The target is a DUF551 domain-containing protein from Eubacteriales: MIFINSPFAILDEAFRSLYPDKKYKACIEPSIKDDEGNQVFGFTQFNKGETPVIAISAELNIMDATEIFAHELAHVAAGEGAGHGERWDEEFQRIFDEYNRIGKERFGEDGKEIETAPEYRGGWIRAEDRMPENDEDVLVWFEYFRFGEYQRLFQMAGIGHTWLGAWSGFVNGSCGWKDLRIIAWQPLPEPYREEQENNGEENE

The starting design is a 69-residue minibinder: SVEEEFRFQLRLESAAGFEDEEGDPTEAAHLLEAARVLGLPLRELTVSAERADPDDPLTWNVVARWRRD

Predicted complex (target, then binder):
Amino acid sequence: MIFINSPFAILDEAFRSLYPDKKYKACIEPSIKDDEGNQVFGFTQFNKGETPVIAISAELNIMDATEIFAHELAHVAAGEGAGHGERWDEEFQRIFDEYNRIGKERFGEDGKEIETAPEYRGGWIRAEDRMPENDEDVLVWFEYFRFGEYQRLFQMAGIGHTWLGAWSGFVNGSCGWKDLRIIAWQPLPEPYREEQENNGEENE
Amino acid sequence: SVEEEFRFQLRLESAAGFEDEEGDPTEAAHLLEAARVLGLPLRELTVSAERADPDDPLTWNVVARWRRD
């Protein structure tokens, strides 16, 4: 079974696309504290004459780590001393937009057929009955355990794909959810089209 | 303590800056992906990785060990 890294690789690809002359290194730290002993989730260190280093706290789950990584990439893009000002905000938005563009291009809709299985229920195909094709992004209905104050199973929609018979990839943009189980899937809907969307609703 | 072991392959098309001076993925690169795949906390997981295929330098055989506190 082969798994393909996705959120961090796409963030890196987005950064390299926007800033081909900028470089960074990254590491994971067991715990990060500020001078007052408060928990810090990540930081970017600028050293004279050296490549900036992004540090991510091992205390994060993967979903938060992905977001913090994007936050730190914005610091590298904005440069030393920019803080969280307008420059940082602009660079973060630019990185986020490019990340979504690459993700959509690689895992987004391609205008394919609407239905592929004659016996699915209301558009859903049970994951136990049939798996999607390798590396095809699909809409998934999944359940996961939400620890903490909720301590129960939740169900929701997301985007996922399979590789060599195993579920992988972007499940609702989140990773690291406990007891994740894919219940059902269906092909992604066709892309939004401003003039075509109203035709479907008018025919009701 | 209880320790569980997971064995699988990762294809790392990018180390996302988690690379050594030779350009090879660090343990952190493999740890992030193992944690993602397994849905386990980073701090409770350790990994080791070896290249799986000389004809595909991006594919790694990974052993991940989960130790719950």

The site combines a hydrophobic surface with exposed backbone. A binder loop carrying Ser14, Ala16, Gly17 and Phe18 lies across the target's Phe8, Ala9, Asp12, Ala26 and Phe69. The binder's first helix rests against the target's Pro7, Ile28 and Ile62, and its first strand pairs with the target's N-terminus.

All structures and binding effects here, however plausible, are computed rather than measured. Each mutant is compared with the parent sequence, meaning the best design up to that point.

## Mutant 1: S14N/R36F

Within the binder, the S14N/R36F changes increase predicted affinity for the target. In the loop, Asn14 keeps serine's hydrogen bond to the target's Asp12 and also bonds to the backbone of Ala9. On the helix, Phe36 gives up arginine's hydrogen bond to the target's Ile4 backbone, stays against Pro7 and Ile62, and adds Ser6 and Trp177.

The binder's Ala35 and Leu42 lose touch with the target's Ile62. A longer polar side chain and an aromatic ring on a largely nonpolar patch could each outweigh that loss. Both changes are carried forward.

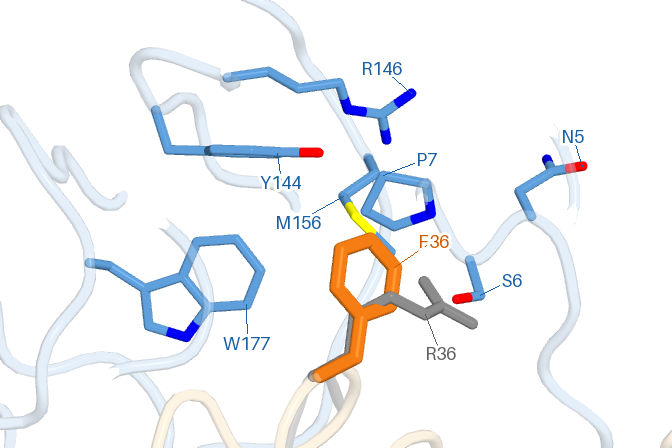
R36F near the target's Ser6, Pro7 and Trp177, with the old binder laid onto the new pose, the old side chain gray, the new one orange and target residues blue. Here and below, any dashes link polar atoms that lie close in one sampled model; the text goes by what most predictions agree on, which may be fewer bonds.

## Mutant 2: E33N/V37I

E33N/V37I is predicted to be strongly unfavorable for binding. In the parent's helix, Glu33 hydrogen-bonds to the target's Ser6, while Val37 has no consistent partner. The mutant has no reliable bound arrangement. Shorter asparagine might miss Ser6, but that hardly explains so large a drop. The parent sequence stays.

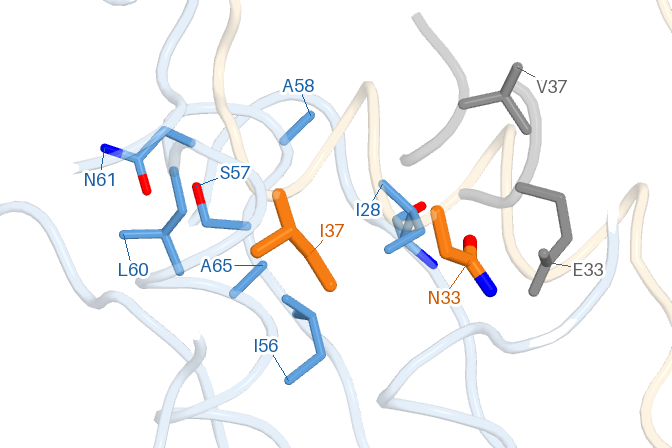
E33N/V37I laid onto the parent's pose, with the target's Ile28, Ala58 and Leu60.

## Mutant 3: L10K/L40I

L10K/L40I is probably neutral for binding, according to the prediction. Leu10, on the first strand, only grazes the target's Ile2, and lysine likewise just brushes Met1, Phe3 and Ile4, so this position seems peripheral enough to tolerate a charge. In the loop after the helix, Ile40 loses leucine's contact with the target's Cys175, while the binder's Phe18 gains one with the target's Phe8. Neither change is kept.

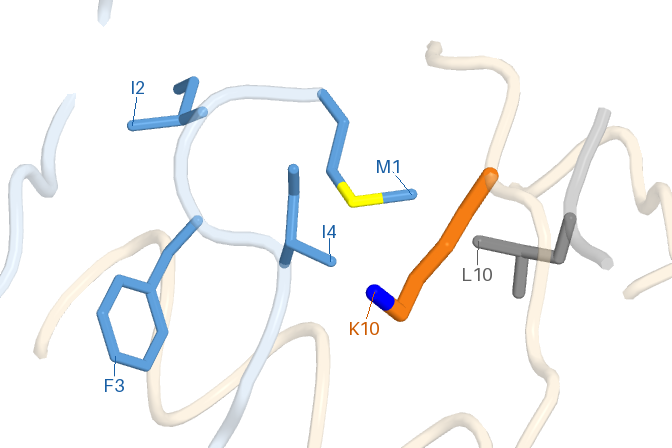
L10K beside the target's Met1, Ile2, Phe3 and Ile4.

## Mutant 4: F8L/N14H/L40Y

The prediction for F8L/N14H/L40Y is a severe impairment, with no dependable placement on the target. The binder's Phe8 has no stable contact in the parent, but Asn14 bonds to the target's Ala9 and Asp12, and Leu40 touches its Cys175. Histidine may not reproduce the amide's bonding geometry, or tyrosine may be too bulky. The changes are dropped.

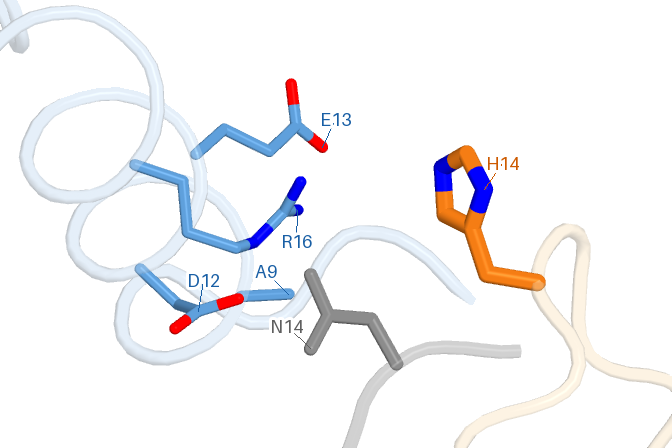
N14H laid onto the parent's pose, near the target's Ala9, Asp12, Glu13 and Arg16.

## Mutant 5: F6S/F18R

F6S/F18R is modelled as a badly compromised binder whose position is uncertain. In the parent, Phe6 on the first strand meets the target's Phe170, and Phe18 in the loop covers its Ala26, Cys27, Ile28 and Phe69. Small, polar serine and charged arginine both look ill suited to these hydrophobic contacts. Both phenylalanines stay.

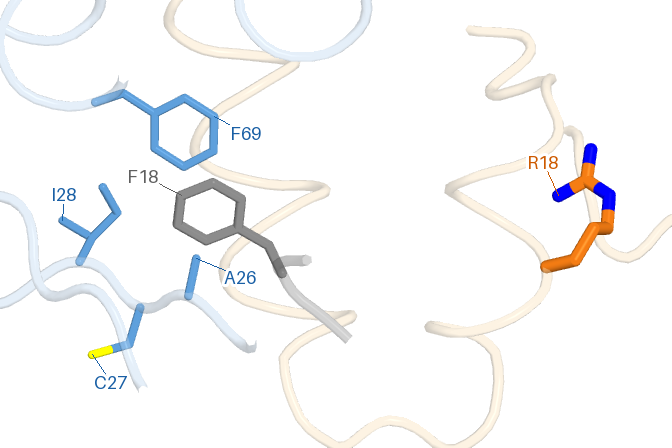
F18R laid onto the parent's pose, against the target's Ala26, Cys27, Ile28 and Phe69.

## Mutant 6: A16R/P41Y/W66K

With A16R/P41Y/W66K in place, the binder is expected to fall far short of the parent sequence, and no convincing complex emerges. The parent's Ala16 tucks against the target's Phe8 and Phe69, an unlikely home for a long, charged arginine. Trp66, on the third strand, contacts the target's Cys175, so lysine there could also hurt. Loop residue Pro41 has no regular partner. Nothing is kept.

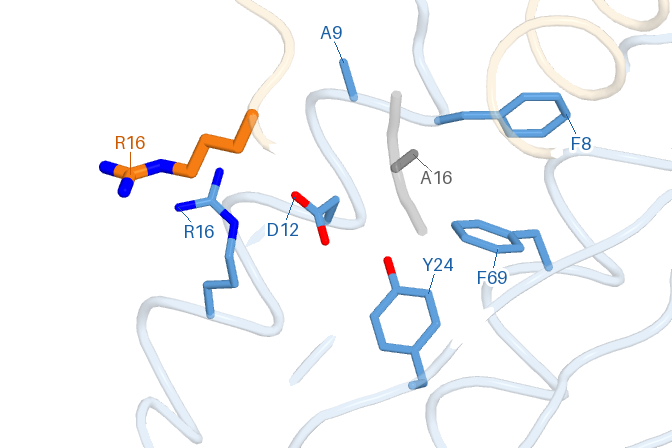
A16R laid onto the parent's pose, among the target's Phe8, Asp12, Tyr24 and Phe69.

## Mutant 7: A16K/F36L

The A16K/F36L changes sharply decrease predicted affinity and leave the binding geometry unresolved. Lysine brings length and charge to where Ala16 meets the target's Phe8 and Phe69. Leucine remains hydrophobic but lacks the flat ring that Phe36 sets against the target's Pro7, Ile62 and Trp177. Either could be responsible, and both are discarded.

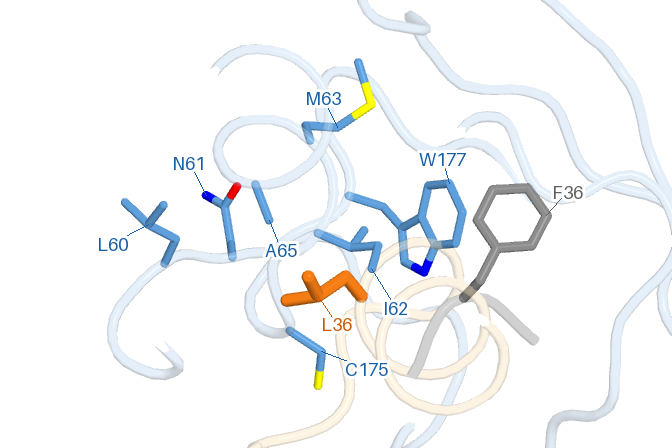
F36L laid onto the parent's pose, with the target's Ile62, Met63 and Trp177.

## Mutant 8: N14A/A16G

N14A/A16G comes out as unfavorable for computed binding. Ala14 cannot make asparagine's side-chain hydrogen bonds to the target's Ala9 and Asp12. Gly16, lacking alanine's methyl group, leaves the target's Phe8 and Phe69 and merely skims Asp12, Arg16 and Tyr24.

The binder also shifts. Its Phe18 trades the target's Cys27 and Ile28 for Asp12, its Ala28 moves from Ile28 to Cys27, and its Leu31 picks up Ile28. The trimmed side chains may therefore help position the loop. The parent sequence stands.

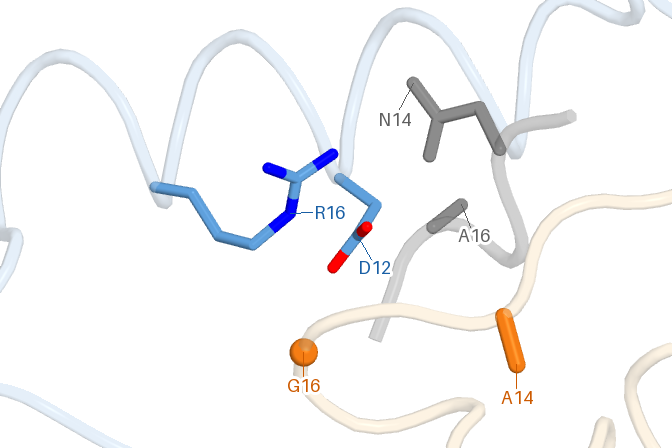
N14A/A16G near the target's Asp12 and Arg16, with the old binder laid onto the new pose.

## Mutant 9: F36R/V37I/W66Y

F36R/V37I/W66Y is predicted to give a worse binder. Arg36 still lies against the target's Ser6, Pro7 and Ile62 but misses Trp177. Ile37 gains a contact with the target's Phe3, and Tyr66 meets its Phe170 in place of Cys175. Losing the aromatic pairing with Trp177 is a plausible cause, though this mutant does not isolate it. None of the changes is retained.

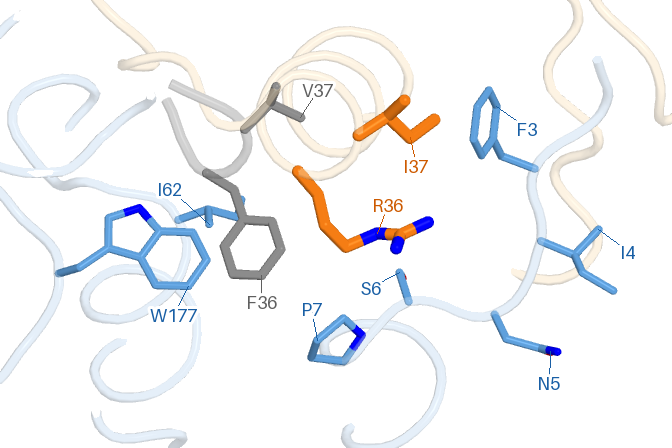
F36R/V37I with the target's Phe3, Pro7, Ile62 and Trp177.

## Mutant 10: F8W/D20L

For F8W/D20L, the computed result is a major impairment, without a trustworthy bound structure. The parent's Phe8, on the first strand, makes no lasting contact, and its loop residue Asp20 only brushes the target's Lys25. Leucine might remove a helpful charge attraction, but these contacts do not explain the size of the loss. Both changes are dropped.

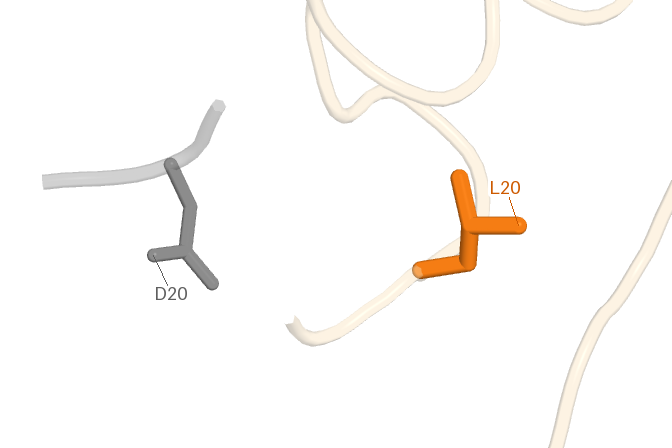
D20L laid onto the parent's pose, with no target residue close enough to draw.

## Mutant 11: Q9M/F36W/V37Y

Q9M/F36W/V37Y behaves as a weaker binder in the prediction. Met9 loosens glutamine's contact with the target's Met1. Trp36 keeps phenylalanine's partners, and Tyr37 newly reaches the target's Ile2 and Ile4. Elsewhere, the binder's Leu42 gains the target's Ile62, while Phe18 loses the target's Ile28. The larger rings may nudge the binder out of its best fit despite the added contacts. The parent sequence is unchanged.

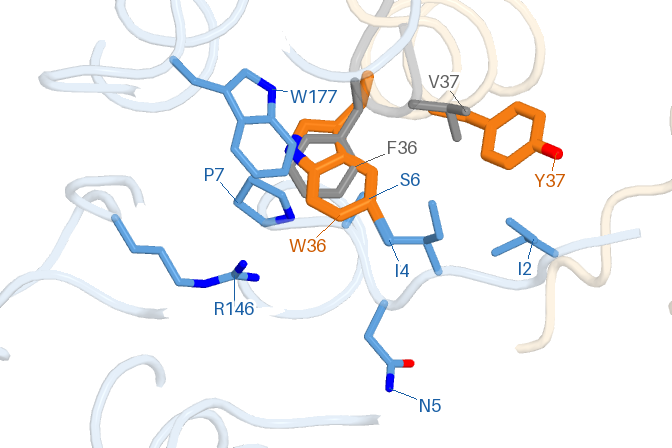
F36W/V37Y beside the target's Ile2, Ile4, Pro7 and Trp177.

## Mutant 12: G17A/F36Q

With G17A/F36Q, the binder is predicted to greatly underperform the parent sequence and cannot be placed reliably. Gly17 makes a backbone hydrogen bond to Ala26 on a target strand, possibly using a loop shape that alanine adopts less easily. Gln36 meanwhile puts a polar amide where phenylalanine covers the target's Pro7, Ile62 and Trp177. Neither change is carried forward.

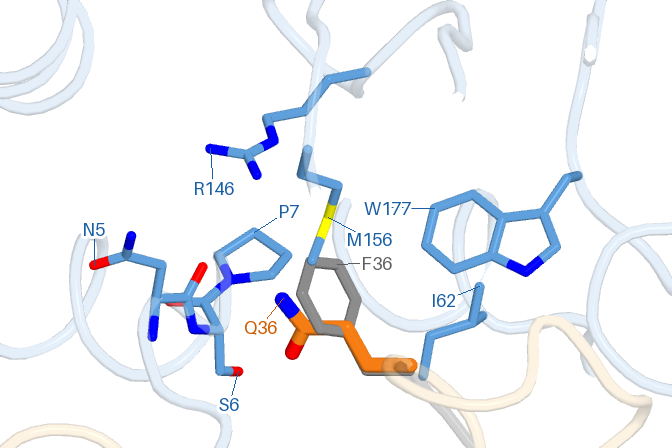
F36Q laid onto the parent's pose, near the target's Ser6, Pro7, Ile62 and Trp177.

## Mutant 13: E13L/P41Y/R43N

Together, E13L/P41Y/R43N greatly decrease modelled affinity, leaving no clear binding mode. Of these loop residues, only Arg43 steadily engages the target in the parent, bonding backbone to backbone with Ala58 and lying along Ala58 and Glu59. Asparagine offers less surface for that packing, though altered loop shapes could matter as much. The parent sequence stays.

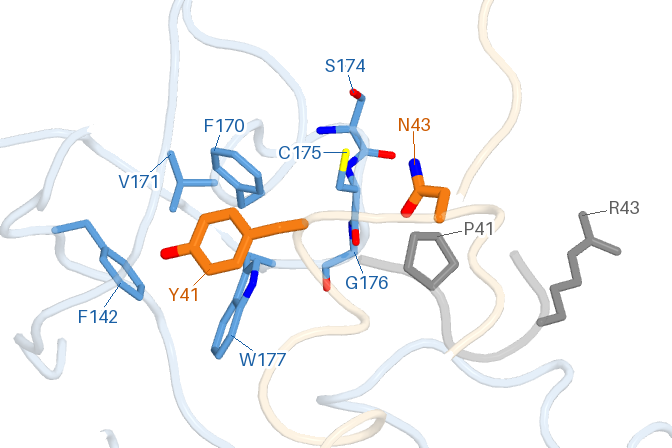
P41Y/R43N laid onto the parent's pose, with the target's Phe170, Cys175 and Trp177.

## Mutant 14: H30F/E33N/V37I

H30F/E33N/V37I is predicted to be strongly favorable for binding. All three changes lie on the helix. Ile37 forms a backbone hydrogen bond with Ile159 on a target strand, where valine had no stable contact. Asn33 only grazes the target's Ser6, giving up glutamate's hydrogen bond. Position 30 has no consistent partner as either histidine or phenylalanine.

E33N/V37I alone fares far worse on the same parent, so H30F makes the difference in this combination. Its contacts do not show why, although it might alter how the helix sits within the binder. This mutant becomes the parent sequence.

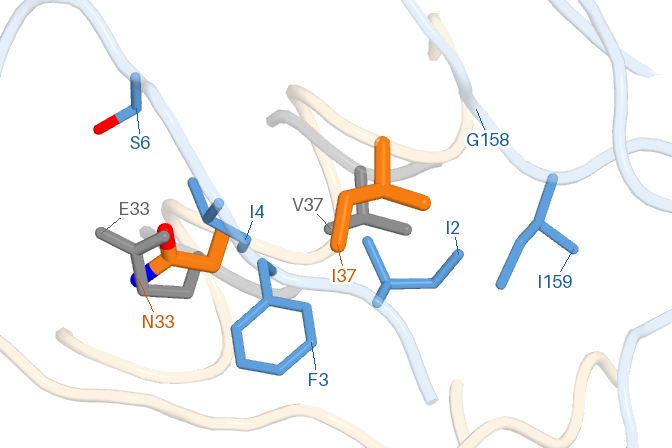
E33N/V37I with the target's Phe3, Ser6, Gly158 and Ile159.

## Mutant 15: L38A/L42P

L38A/L42P is expected to make a much worse binder. At the end of the helix, Leu38 rests on the target's Ile159, whereas alanine only skims Gly169 and Phe170. In the following loop, Pro42 turns leucine's packing against the target's Ala58 into a glancing touch.

The binder's Arg43 regains the target's Ala58 and Glu59, but Asn14 and Leu32 lose packing against the target's Asp12 and Ile62, respectively. Reduced hydrophobic surface and a constrained backbone could both contribute. The changes are discarded.

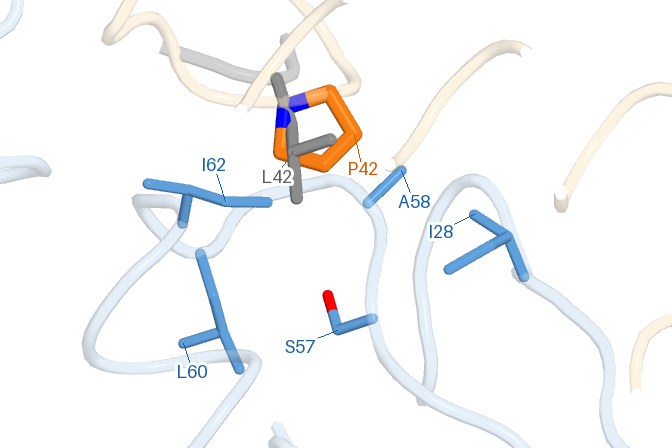
L42P near the target's Ala58, Leu60 and Ile62.

## Mutant 16: N14D/G39A

The modelled effect of N14D/G39A is a large impairment. Asp14 still touches the target's Ala9, but loses asparagine's hydrogen bonds and brings a negative charge close to Asp12. Just past the helix, Ala39 leans on the target's Phe170 without glycine's backbone hydrogen bond to it. Charge repulsion and lost bonding are both reasonable explanations. Neither change is kept.

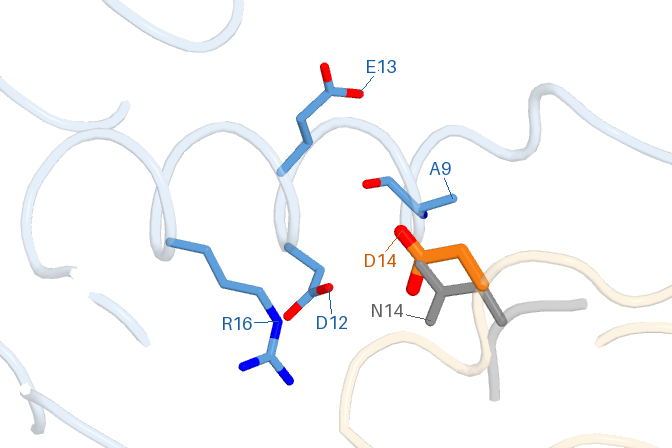
N14D beside the target's Ala9, Asp12, Glu13 and Arg16.

## The final design

The best design is mutant 14, which carries S14N/H30F/E33N/R36F/V37I and is predicted to bind far better than the start, with a confidently modelled interface: SVEEEFRFQLRLENAAGFEDEEGDPTEAAFLLNAAFILGLPLRELTVSAERADPDDPLTWNVVARWRRD

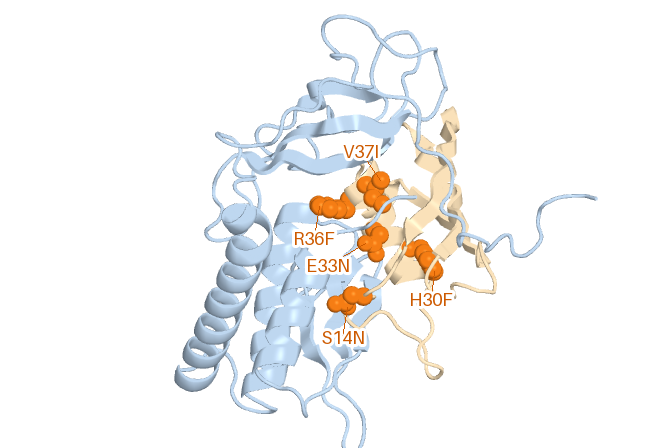
The whole final complex, with the target pale blue, the binder pale orange and the side chains changed by S14N/H30F/E33N/R36F/V37I as orange spheres.

## What this target wants

In the binder's loop, the predictions favor a neutral hydrogen-bond donor, Asn14, facing the target's Ala9 and Asp12. They also favor small, nonpolar Ala16 against the target's Phe8 and Phe69, Gly17 bonded to its Ala26, and aromatic Phe18 over its Cys27, Ile28 and Phe69.

On the helix, they favor hydrophobic side chains: Leu32 on the target's Phe8, Ile28 and Ile62, and Phe36 on its Pro7, Ile62, Met156 and Trp177. Ile37 and Leu38 engage the target's Ile159, Gly39 bonds to its Phe170, and Leu42 covers its Ala58. The binder's Asn33 and Ile37 are favored only alongside Phe30, so a residue without a target contact can still matter.

Because the changes come in groups, most individual preferences are inferences. With that caution, the predictions favor avoiding a negative charge at binder position 14, long charged side chains at 16 and 18, replacements for Phe36 or the glycines at 17 and 39, and loss of the leucines at 38 and 42.